# Reading a Binder Against Butyryl-CoA Dehydrogenase, One Side Chain at a Time

We begin with two chains. The first is the target, butyryl-CoA dehydrogenase from Bacillaceae, possibly only one domain of it:

Target: MDFMNGGLVQMSLGIAIAARNEALRFAQTYRPNTLSRPIATTPEVQRKIADMEWQLIHAHHFLYAVADLWDRYPEKRTEMKEELAAVKLVATNTALEVVDGAMRIVGGQSLFADSPLGRYYRDVRAGLHNPPADDLTLAWLAKRALSDNKQ

The second is a minibinder of 78 residues, our first baseline:

Starting design: SKEKQAELERLLAAVRKAGRKANAAQRAGDKKKTKEAIAELRKAYDAADKFVKDNPEVNISFQDMLMLVIVEPFLASQ

Folding the sequences together gives this model.
Amino acid sequence: MDFMNGGLVQMSLGIAIAARNEALRFAQTYRPNTLSRPIATTPEVQRKIADMEWQLIHAHHFLYAVADLWDRYPEKRTEMKEELAAVKLVATNTALEVVDGAMRIVGGQSLFADSPLGRYYRDVRAGLHNPPADDLTLAWLAKRALSDNKQ
Amino acid sequence: SKEKQAELERLLAAVRKAGRKANAAQRAGDKKKTKEAIAELRKAYDAADKFVKDNPEVNISFQDMLMLVIVEPFLASQ
Repeated sequence: MDFMNGGLVQMSLGIAIAARNEALRFAQTYRPNTLSRPIATTPEVQRKIADMEWQLIHAHHFLYAVADLWDRYPEKRTEMKEELAAVKLVATNTALEVVDGAMRIVGGQSLFADSPLGRYYRDVRAGLHNPPADDLTLAWLAKRALSDNKQ
Repeated sequence: SKEKQAELERLLAAVRKAGRKANAAQRAGDKKKTKEAIAELRKAYDAADKFVKDNPEVNISFQDMLMLVIVEPFLASQ
């Protein structure tokens, strides 16, 4: 897996979408003995689904906005290092949260060998630890903000 | 120009190739190959970074610039 060519962001969000789809499929088909309906009909599961959905919407629009700014303003590109690093930060953290949410919906079965969710979790976790680390990105952002204030 | 765009693509390809070598060597636990691949990646990155800075009119894609932003701190951590 080649994290060095920028595929990390797309892979992270793609895995998150796959995990979300797996959780939706499970929630719509699993009928515990104590419920006459799939768990997707319960408010608690619906909240977990909604949490995954708004985070994916947010991450998608943030990525798009940064890419659009890059495309429309070539003269600003030399000043966008921090925004590009923030794209990685958002994508990898969103992916971790979404995969965790998917695993919470599926429960203990998410850890079985025939579930893909355990592998998805390890893969998005690996992406989070790929440089730049969150702390470095945050330091760059703080440094830029403080430099702008000294003008 | 078409000549400068072709040179940028060559430099970016060298970064990608060296990055794949470094990833593979690190996963294999091969310390010698990892050191060699990181040295190759540093040279490729420095050449691409200098070219991009010296040629602000040459178009670089969002994806390729994102790659360079990721490679820089990786090299600094080595």

No binding was measured for anything discussed here; structures and outcomes alike are computed predictions.

## The site on the target

Where does the binder sit? The modelled site begins at the target's N-terminus, with Met1 to Asn5 in a loop and Gly6 to Gln10 in a helix. It continues over helical residues Ala67, Trp70, Arg77, Thr78, Lys81, Leu84, Ala85 and Lys88, then a loop from Asn130 to Pro132, and ends on helical Leu136, Thr137, Trp140 and Arg144. Much of this is greasy, with positive charges scattered through it. For the starting design, the prediction offers no placement we can trust.

## Helix 1 and helix 3 of the binder

Take Asn23Val + Met65Tyr, one replacement in the binder's helix 1 and one in its helix 3. Does the pair help or hurt predicted binding? It hurts. The baseline stays as it was. Valine trades polarity for grease, and tyrosine adds a ring and a hydroxyl, but neither version has a trustworthy placement. The contacts therefore cannot explain the result, nor can we divide the blame.

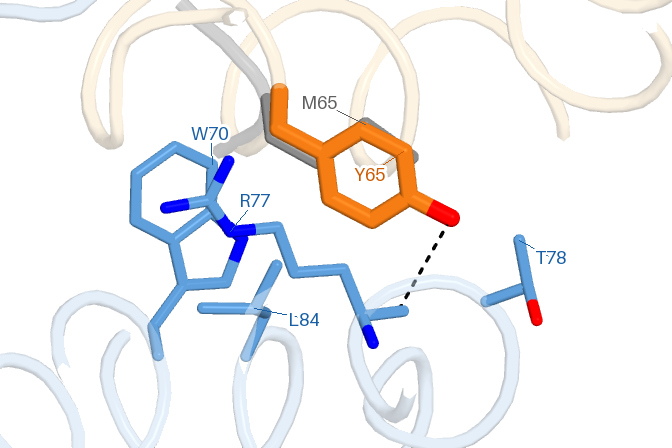
Close-up of Met65Tyr, with the old side chain gray, the new one orange, and the target's Trp70, Arg77, Thr78 and Leu84 blue. Here and below, any dashes link polar atoms that lie close in one sampled model; some don't hold up in repeat predictions, and the text doesn't count them.

Suppose Phe62Met + Pro73Ile were present, both in helix 3. Would this become a poorer binder of the target? No, a far better one, by prediction, and it becomes the new baseline. A dependable placement now appears: Met62 lies against the target's Ala67, Trp70 and Leu84, while Ile73 meets its Pro132, Leu136, Thr137 and Trp140. Nonpolar side chains suit such surroundings, and losing a proline may also ease the helix. The two arrived together, so neither earns the credit alone.

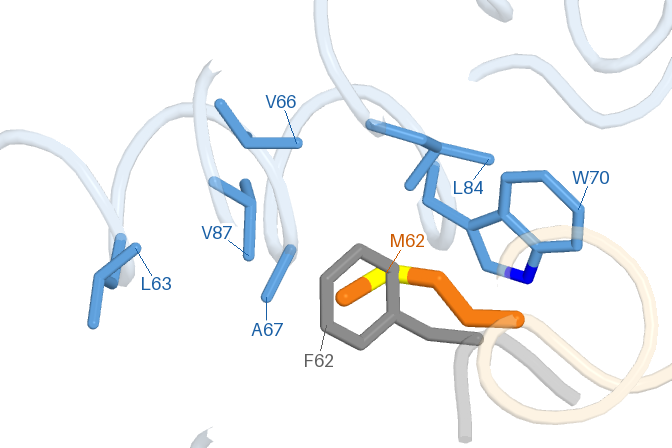
Close-up of Phe62Met with the target's Leu63, Val66, Ala67, Trp70, Leu84 and Val87.

## Helix 1 and the loop before helix 3

Does Val15Ile, in helix 1, weaken or strengthen predicted binding to the target? Neither; it holds about steady, and the baseline is kept. Valine has no lasting contact with the target, and isoleucine finds none either. Elsewhere, the binder's Gln63 gains a hydrogen bond to the backbone of the target's Gly6, and the binder's Lys53 no longer sits near the like-charged Lys81. A slightly larger greasy side chain that touches nothing probably has little to offer.

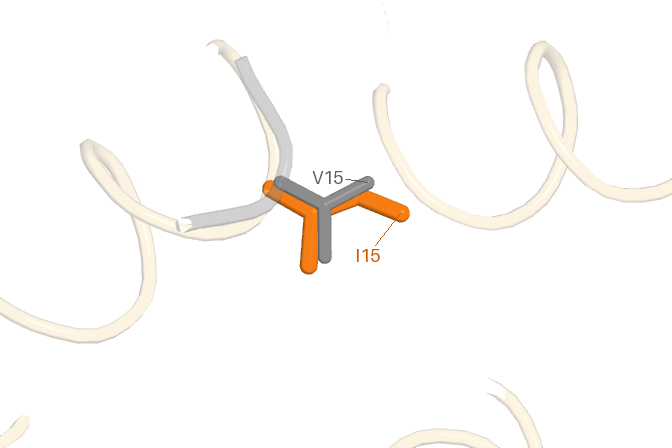
Close-up of Val15Ile, with no target residue close enough to be drawn.

Would Ala22Val + Ile60Phe, in helix 1 and the loop before helix 3, tighten or loosen the predicted grip on the target? Neither, likely; the baseline does not change. Ala22 has no steady partner, whereas Val22 rests on the target's Phe3. At position 60, isoleucine and phenylalanine both lie against the target's Trp70. The binder's Tyr45 also gains a hydrogen bond to Lys81, Met62 reaches Val66, and Gln63 bonds to Gly6's backbone. Why these additions bring no predicted gain, the contacts do not say.

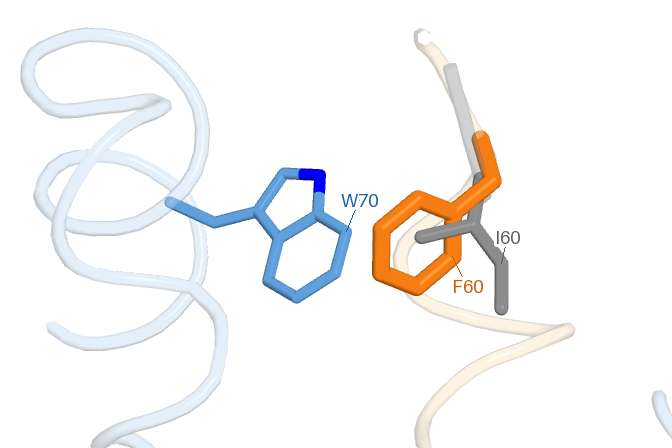
Close-up of Ile60Phe with the target's Trp70.

Now Asn23Val alone, in helix 1: does it help or hurt predicted binding? Neither, and the baseline stands. Asparagine only grazes the target's Phe3; valine settles against it more firmly, and Tyr45 again gains its hydrogen bond to Lys81. The extra greasy contact is perhaps too small to matter. Does this clear valine of blame in the earlier pair? Not quite, because the baseline was different then.

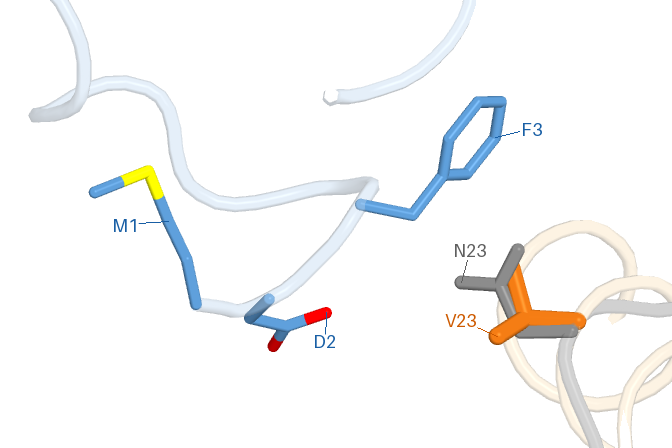
Close-up of Asn23Val with the target's Met1, Asp2 and Phe3.

## Helix 3 beside Leu84 and Lys88

Suppose Ile70Met were present in helix 3. Would this become a poorer binder of the target? No, a better one, according to the prediction, and it is carried forward as the new baseline. Ile70 touches the target's Phe3, Lys88 and Pro132; Met70 keeps the last two and gives up Phe3. A count of partners would not foretell this. Perhaps methionine's longer, unbranched chain suits the spot better.

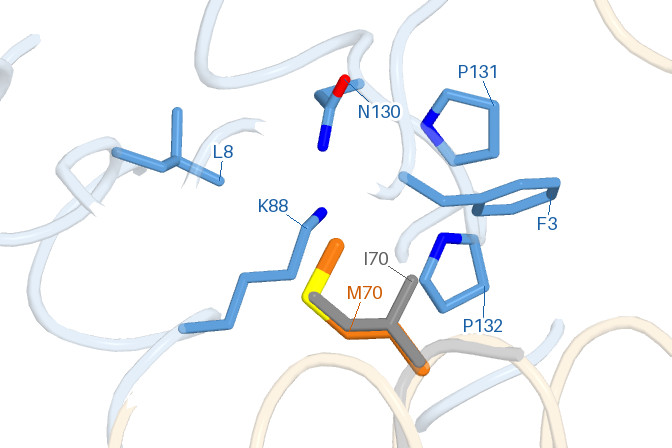
Close-up of Ile70Met with the target's Phe3, Leu8, Lys88, Asn130, Pro131 and Pro132.

Does Leu66Phe, also in helix 3, weaken or strengthen predicted binding to the target? Neither; it is about steady, so the baseline remains. Leucine lies against the target's Leu84, and phenylalanine keeps that partner while adding Lys88. Tyr45 gains a hydrogen bond to Lys81, and the binder's Phe74 reaches the target's Met1. Both side chains are nonpolar, which may be why the position accepts either.

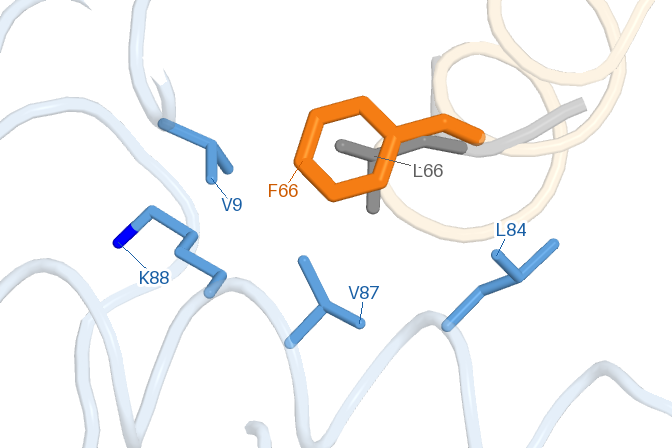
Close-up of Leu66Phe with the target's Val9, Leu84, Val87 and Lys88.

## Helix 1 beside the target's N-terminal loop

Would Ala22Trp, in helix 1, tighten or loosen the predicted grip on the target? Tighten it, and this becomes the new baseline. Alanine is too small to hold any steady contact here; tryptophan covers the target's Phe3 and Pro131. A broad aromatic surface plausibly suits a phenylalanine and a proline. Recall that Val22 met only Phe3 and brought no predicted gain, though it came with a second replacement.

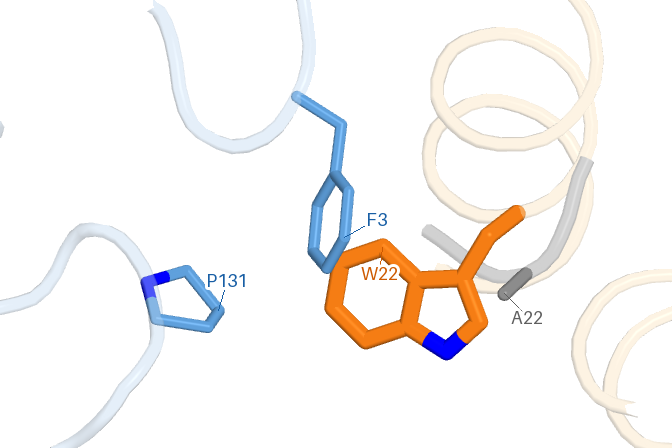
Close-up of Ala22Trp with the target's Phe3 and Pro131.

## Helix 3 from Lys88 to Trp140

Back to position 70 in helix 3: does Met70Val help or hurt predicted binding? It hurts, and the baseline keeps its methionine. In this baseline Met70 touches the target's Met4, Lys88 and Pro132; Val70 exchanges Met4 for Phe3. The binder's Val71 gains Phe3, but its Leu66 lets go of Gly6. Valine is shorter, and may simply fill this place less well.

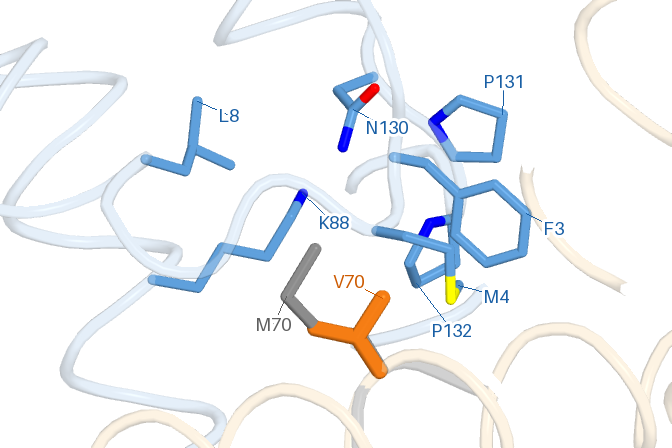
Close-up of Met70Val with the target's Phe3, Met4, Leu8, Lys88, Asn130, Pro131 and Pro132.

Suppose Ile73Leu were present, further along the same helix. Would this become a poorer binder of the target? Yes, a far poorer one, by prediction, so the baseline is unchanged. Isoleucine meets the target's Pro132, Leu136, Thr137 and Trp140; leucine misses Leu136. Also gone are the salt bridge from the binder's Asp49 to Lys81 and the contact of its Glu72 with Trp140. The two side chains have the same atoms in a different arrangement, so shape probably matters here.

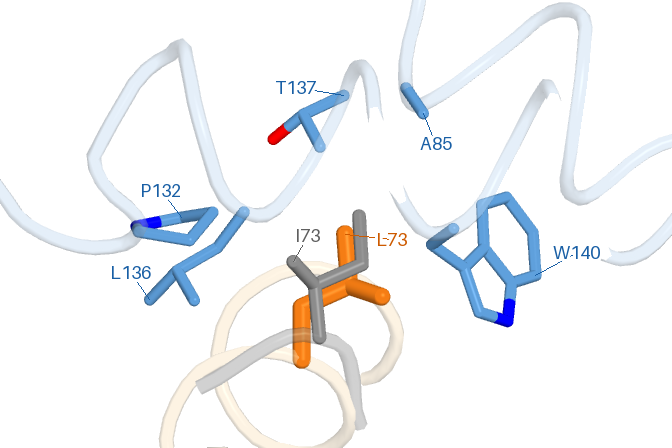
Close-up of Ile73Leu with the target's Ala85, Pro132, Leu136, Thr137 and Trp140.

And a larger side chain at the same place: does Ile73Phe weaken or strengthen predicted binding to the target? It weakens it greatly, and isoleucine stays in the baseline. Phenylalanine gives up the target's Thr137 but adds Lys81 and Ala85. Around it, the binder's Trp22 loses Pro131, Asp49 loses its salt bridge with Lys81, and Val69 loses Leu84, while Asn23 gains Phe3. The ring may be too bulky for its neighbors to keep their places.

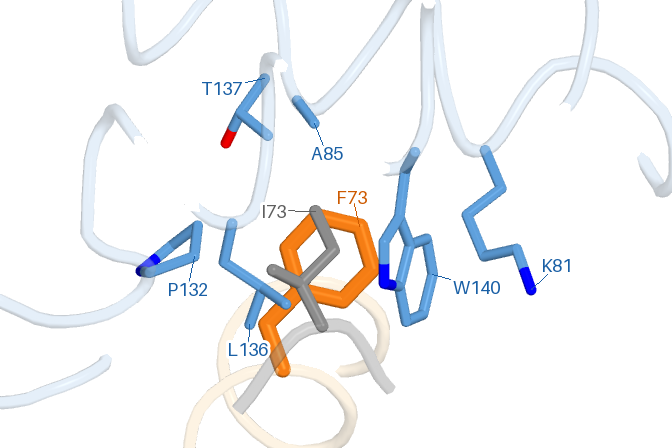
Close-up of Ile73Phe with the target's Lys81, Ala85, Pro132, Leu136, Thr137 and Trp140.

## The middle of helix 3

Would Met62Tyr tighten or loosen the predicted grip on the target? Loosen it; the baseline holds. Methionine touches the target's Ala67, Trp70 and Leu84, and tyrosine keeps all three while adding Val66. Leu66 and Ile73 of the binder pick up Val87 and Ala85, yet Asp49 again loses its salt bridge with Lys81. That loss may contribute, or the tyrosine's polar hydroxyl may sit poorly among greasy neighbors.

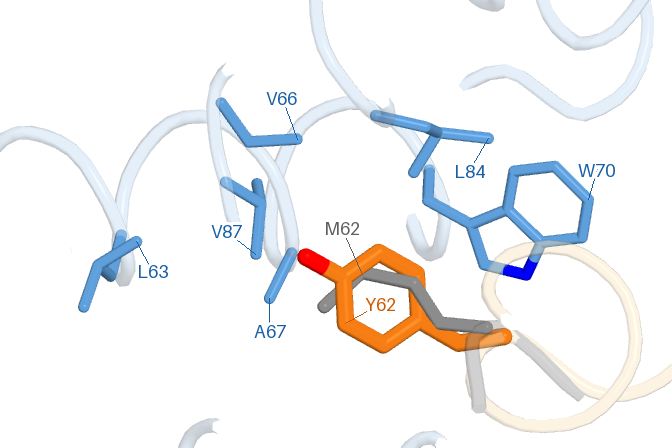
Close-up of Met62Tyr with the target's Leu63, Val66, Ala67, Trp70, Leu84 and Val87.

Does Met62Glu + Met67Ile, both in helix 3, help or hurt predicted binding? It hurts badly, and the baseline is retained. Glu62 keeps the target's Ala67 and Trp70 but drops Leu84; Ile67 moves from Met4 to Gly6. The binder's Leu66 loses Gly6, and its Met70 loses Met4. A negative charge on a nonpolar patch is a plausible culprit, but the pair does not separate the two effects.

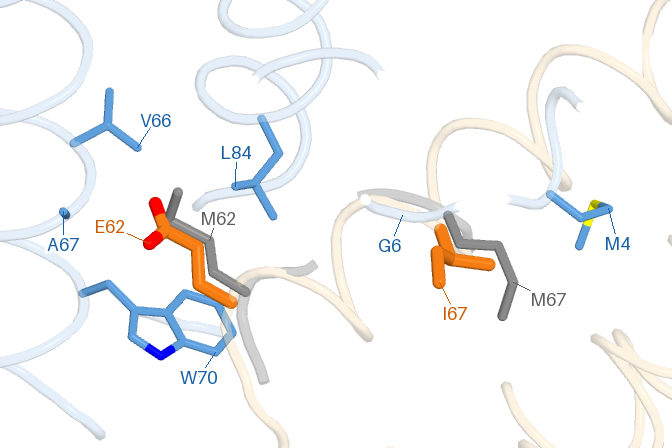
Close-up of Met62Glu + Met67Ile with the target's Met4, Gly6, Val66, Ala67, Trp70 and Leu84.

Suppose Met70Tyr were present. Would this become a poorer binder of the target? Yes, a poorer one, by prediction, and methionine stays in the baseline. Tyrosine keeps the target's Met4, Lys88 and Pro132, adds Leu84 and Ala85, and hydrogen-bonds to the backbone of Leu84 and Lys88. Nearby contacts rearrange, with the binder's Leu66 trading Gly6 for Val87. So more contacts accompany a worse prediction, and the contacts do not tell us why.

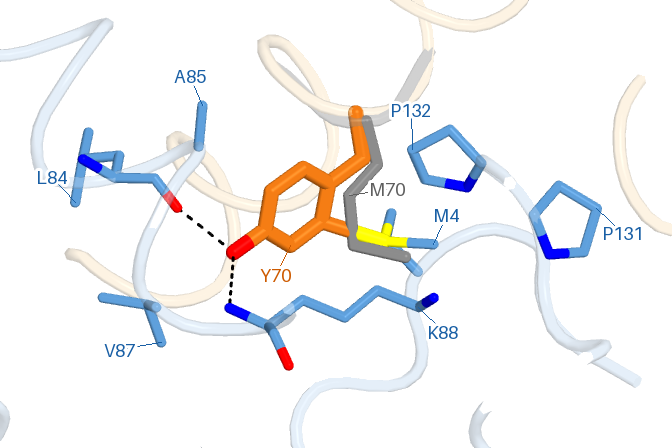
Close-up of Met70Tyr with the target's Met4, Leu84, Ala85, Val87, Lys88, Pro131 and Pro132.

## Around Met1, Phe3 and Met4

Does Asn23Ala, in helix 1, weaken or strengthen predicted binding to the target? Neither; it is about steady, and the baseline is kept. Asparagine lightly brushes the target's Met1, and alanine just as lightly brushes Phe3. With so little contact either way, a small effect is unsurprising.

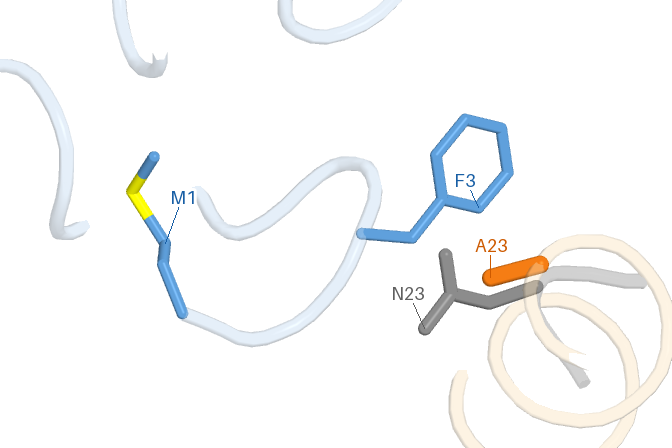
Close-up of Asn23Ala with the target's Met1 and Phe3.

Would Phe74Leu, near the end of helix 3, tighten or loosen the predicted grip on the target? Neither, likely, and the baseline keeps its phenylalanine. Phe74 touches the target's Phe3 and Met4; Leu74 retains only Met4, while the binder's Asn23 picks up Phe3. Leucine is still nonpolar, which may be enough here.

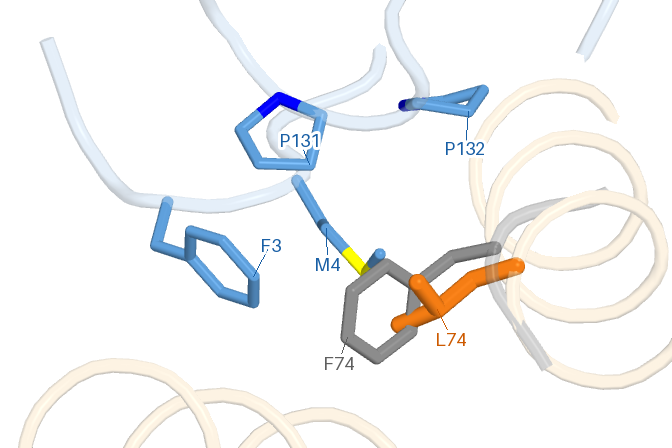
Close-up of Phe74Leu with the target's Phe3, Met4, Pro131 and Pro132.

## What this target wants from a binder

The best candidate overall carries Ala22Trp, Phe62Met, Ile70Met and Pro73Ile, and is predicted to bind far better than the starting design:

Final design: SKEKQAELERLLAAVRKAGRKWNAAQRAGDKKKTKEAIAELRKAYDAADKFVKDNPEVNISMQDMLMLVMVEIFLASQ

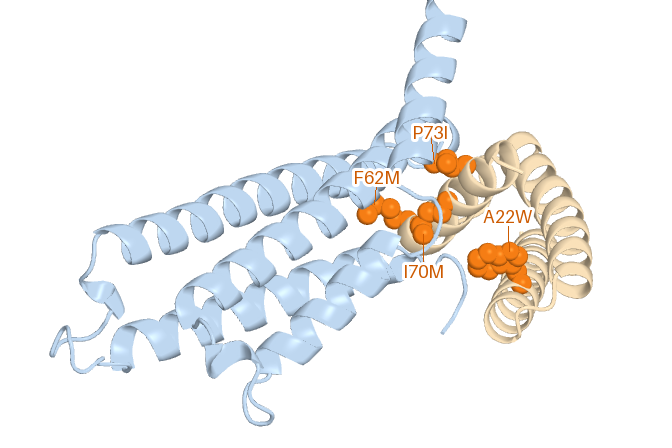
The whole final complex, target pale blue and binder pale orange, with the side chains that differ from the start as orange spheres.

What do the predictions favor? Above all, a greasy face on helix 3. Position 73 wants isoleucine against Pro132, Leu136, Thr137 and Trp140 of the target; leucine and phenylalanine are both predicted to be far worse. Position 70 favors methionine over isoleucine, valine and tyrosine. Position 62 favors methionine over tyrosine beside Ala67, Trp70 and Leu84. Its advantage over the original phenylalanine is less certain, since that change came together with the one at 73.

On helix 1, position 22 favors a broad tryptophan over Phe3 and Pro131. Acidic Asp49 and Glu72 both form salt bridges with the target's Lys81 in the final model. Neither was replaced, so their worth is inferred from contacts alone.

Where is there freedom? Positions 15, 23, 66 and 74 each accept the single replacements seen here with little predicted change. What should be avoided? Resizing or reshaping the side chain at 73, and, more tentatively, placing a negative charge at 62, which was seen only alongside a change at 67. Nor should contacts simply be counted: tyrosine at 70 gains several and is still predicted to bind less well.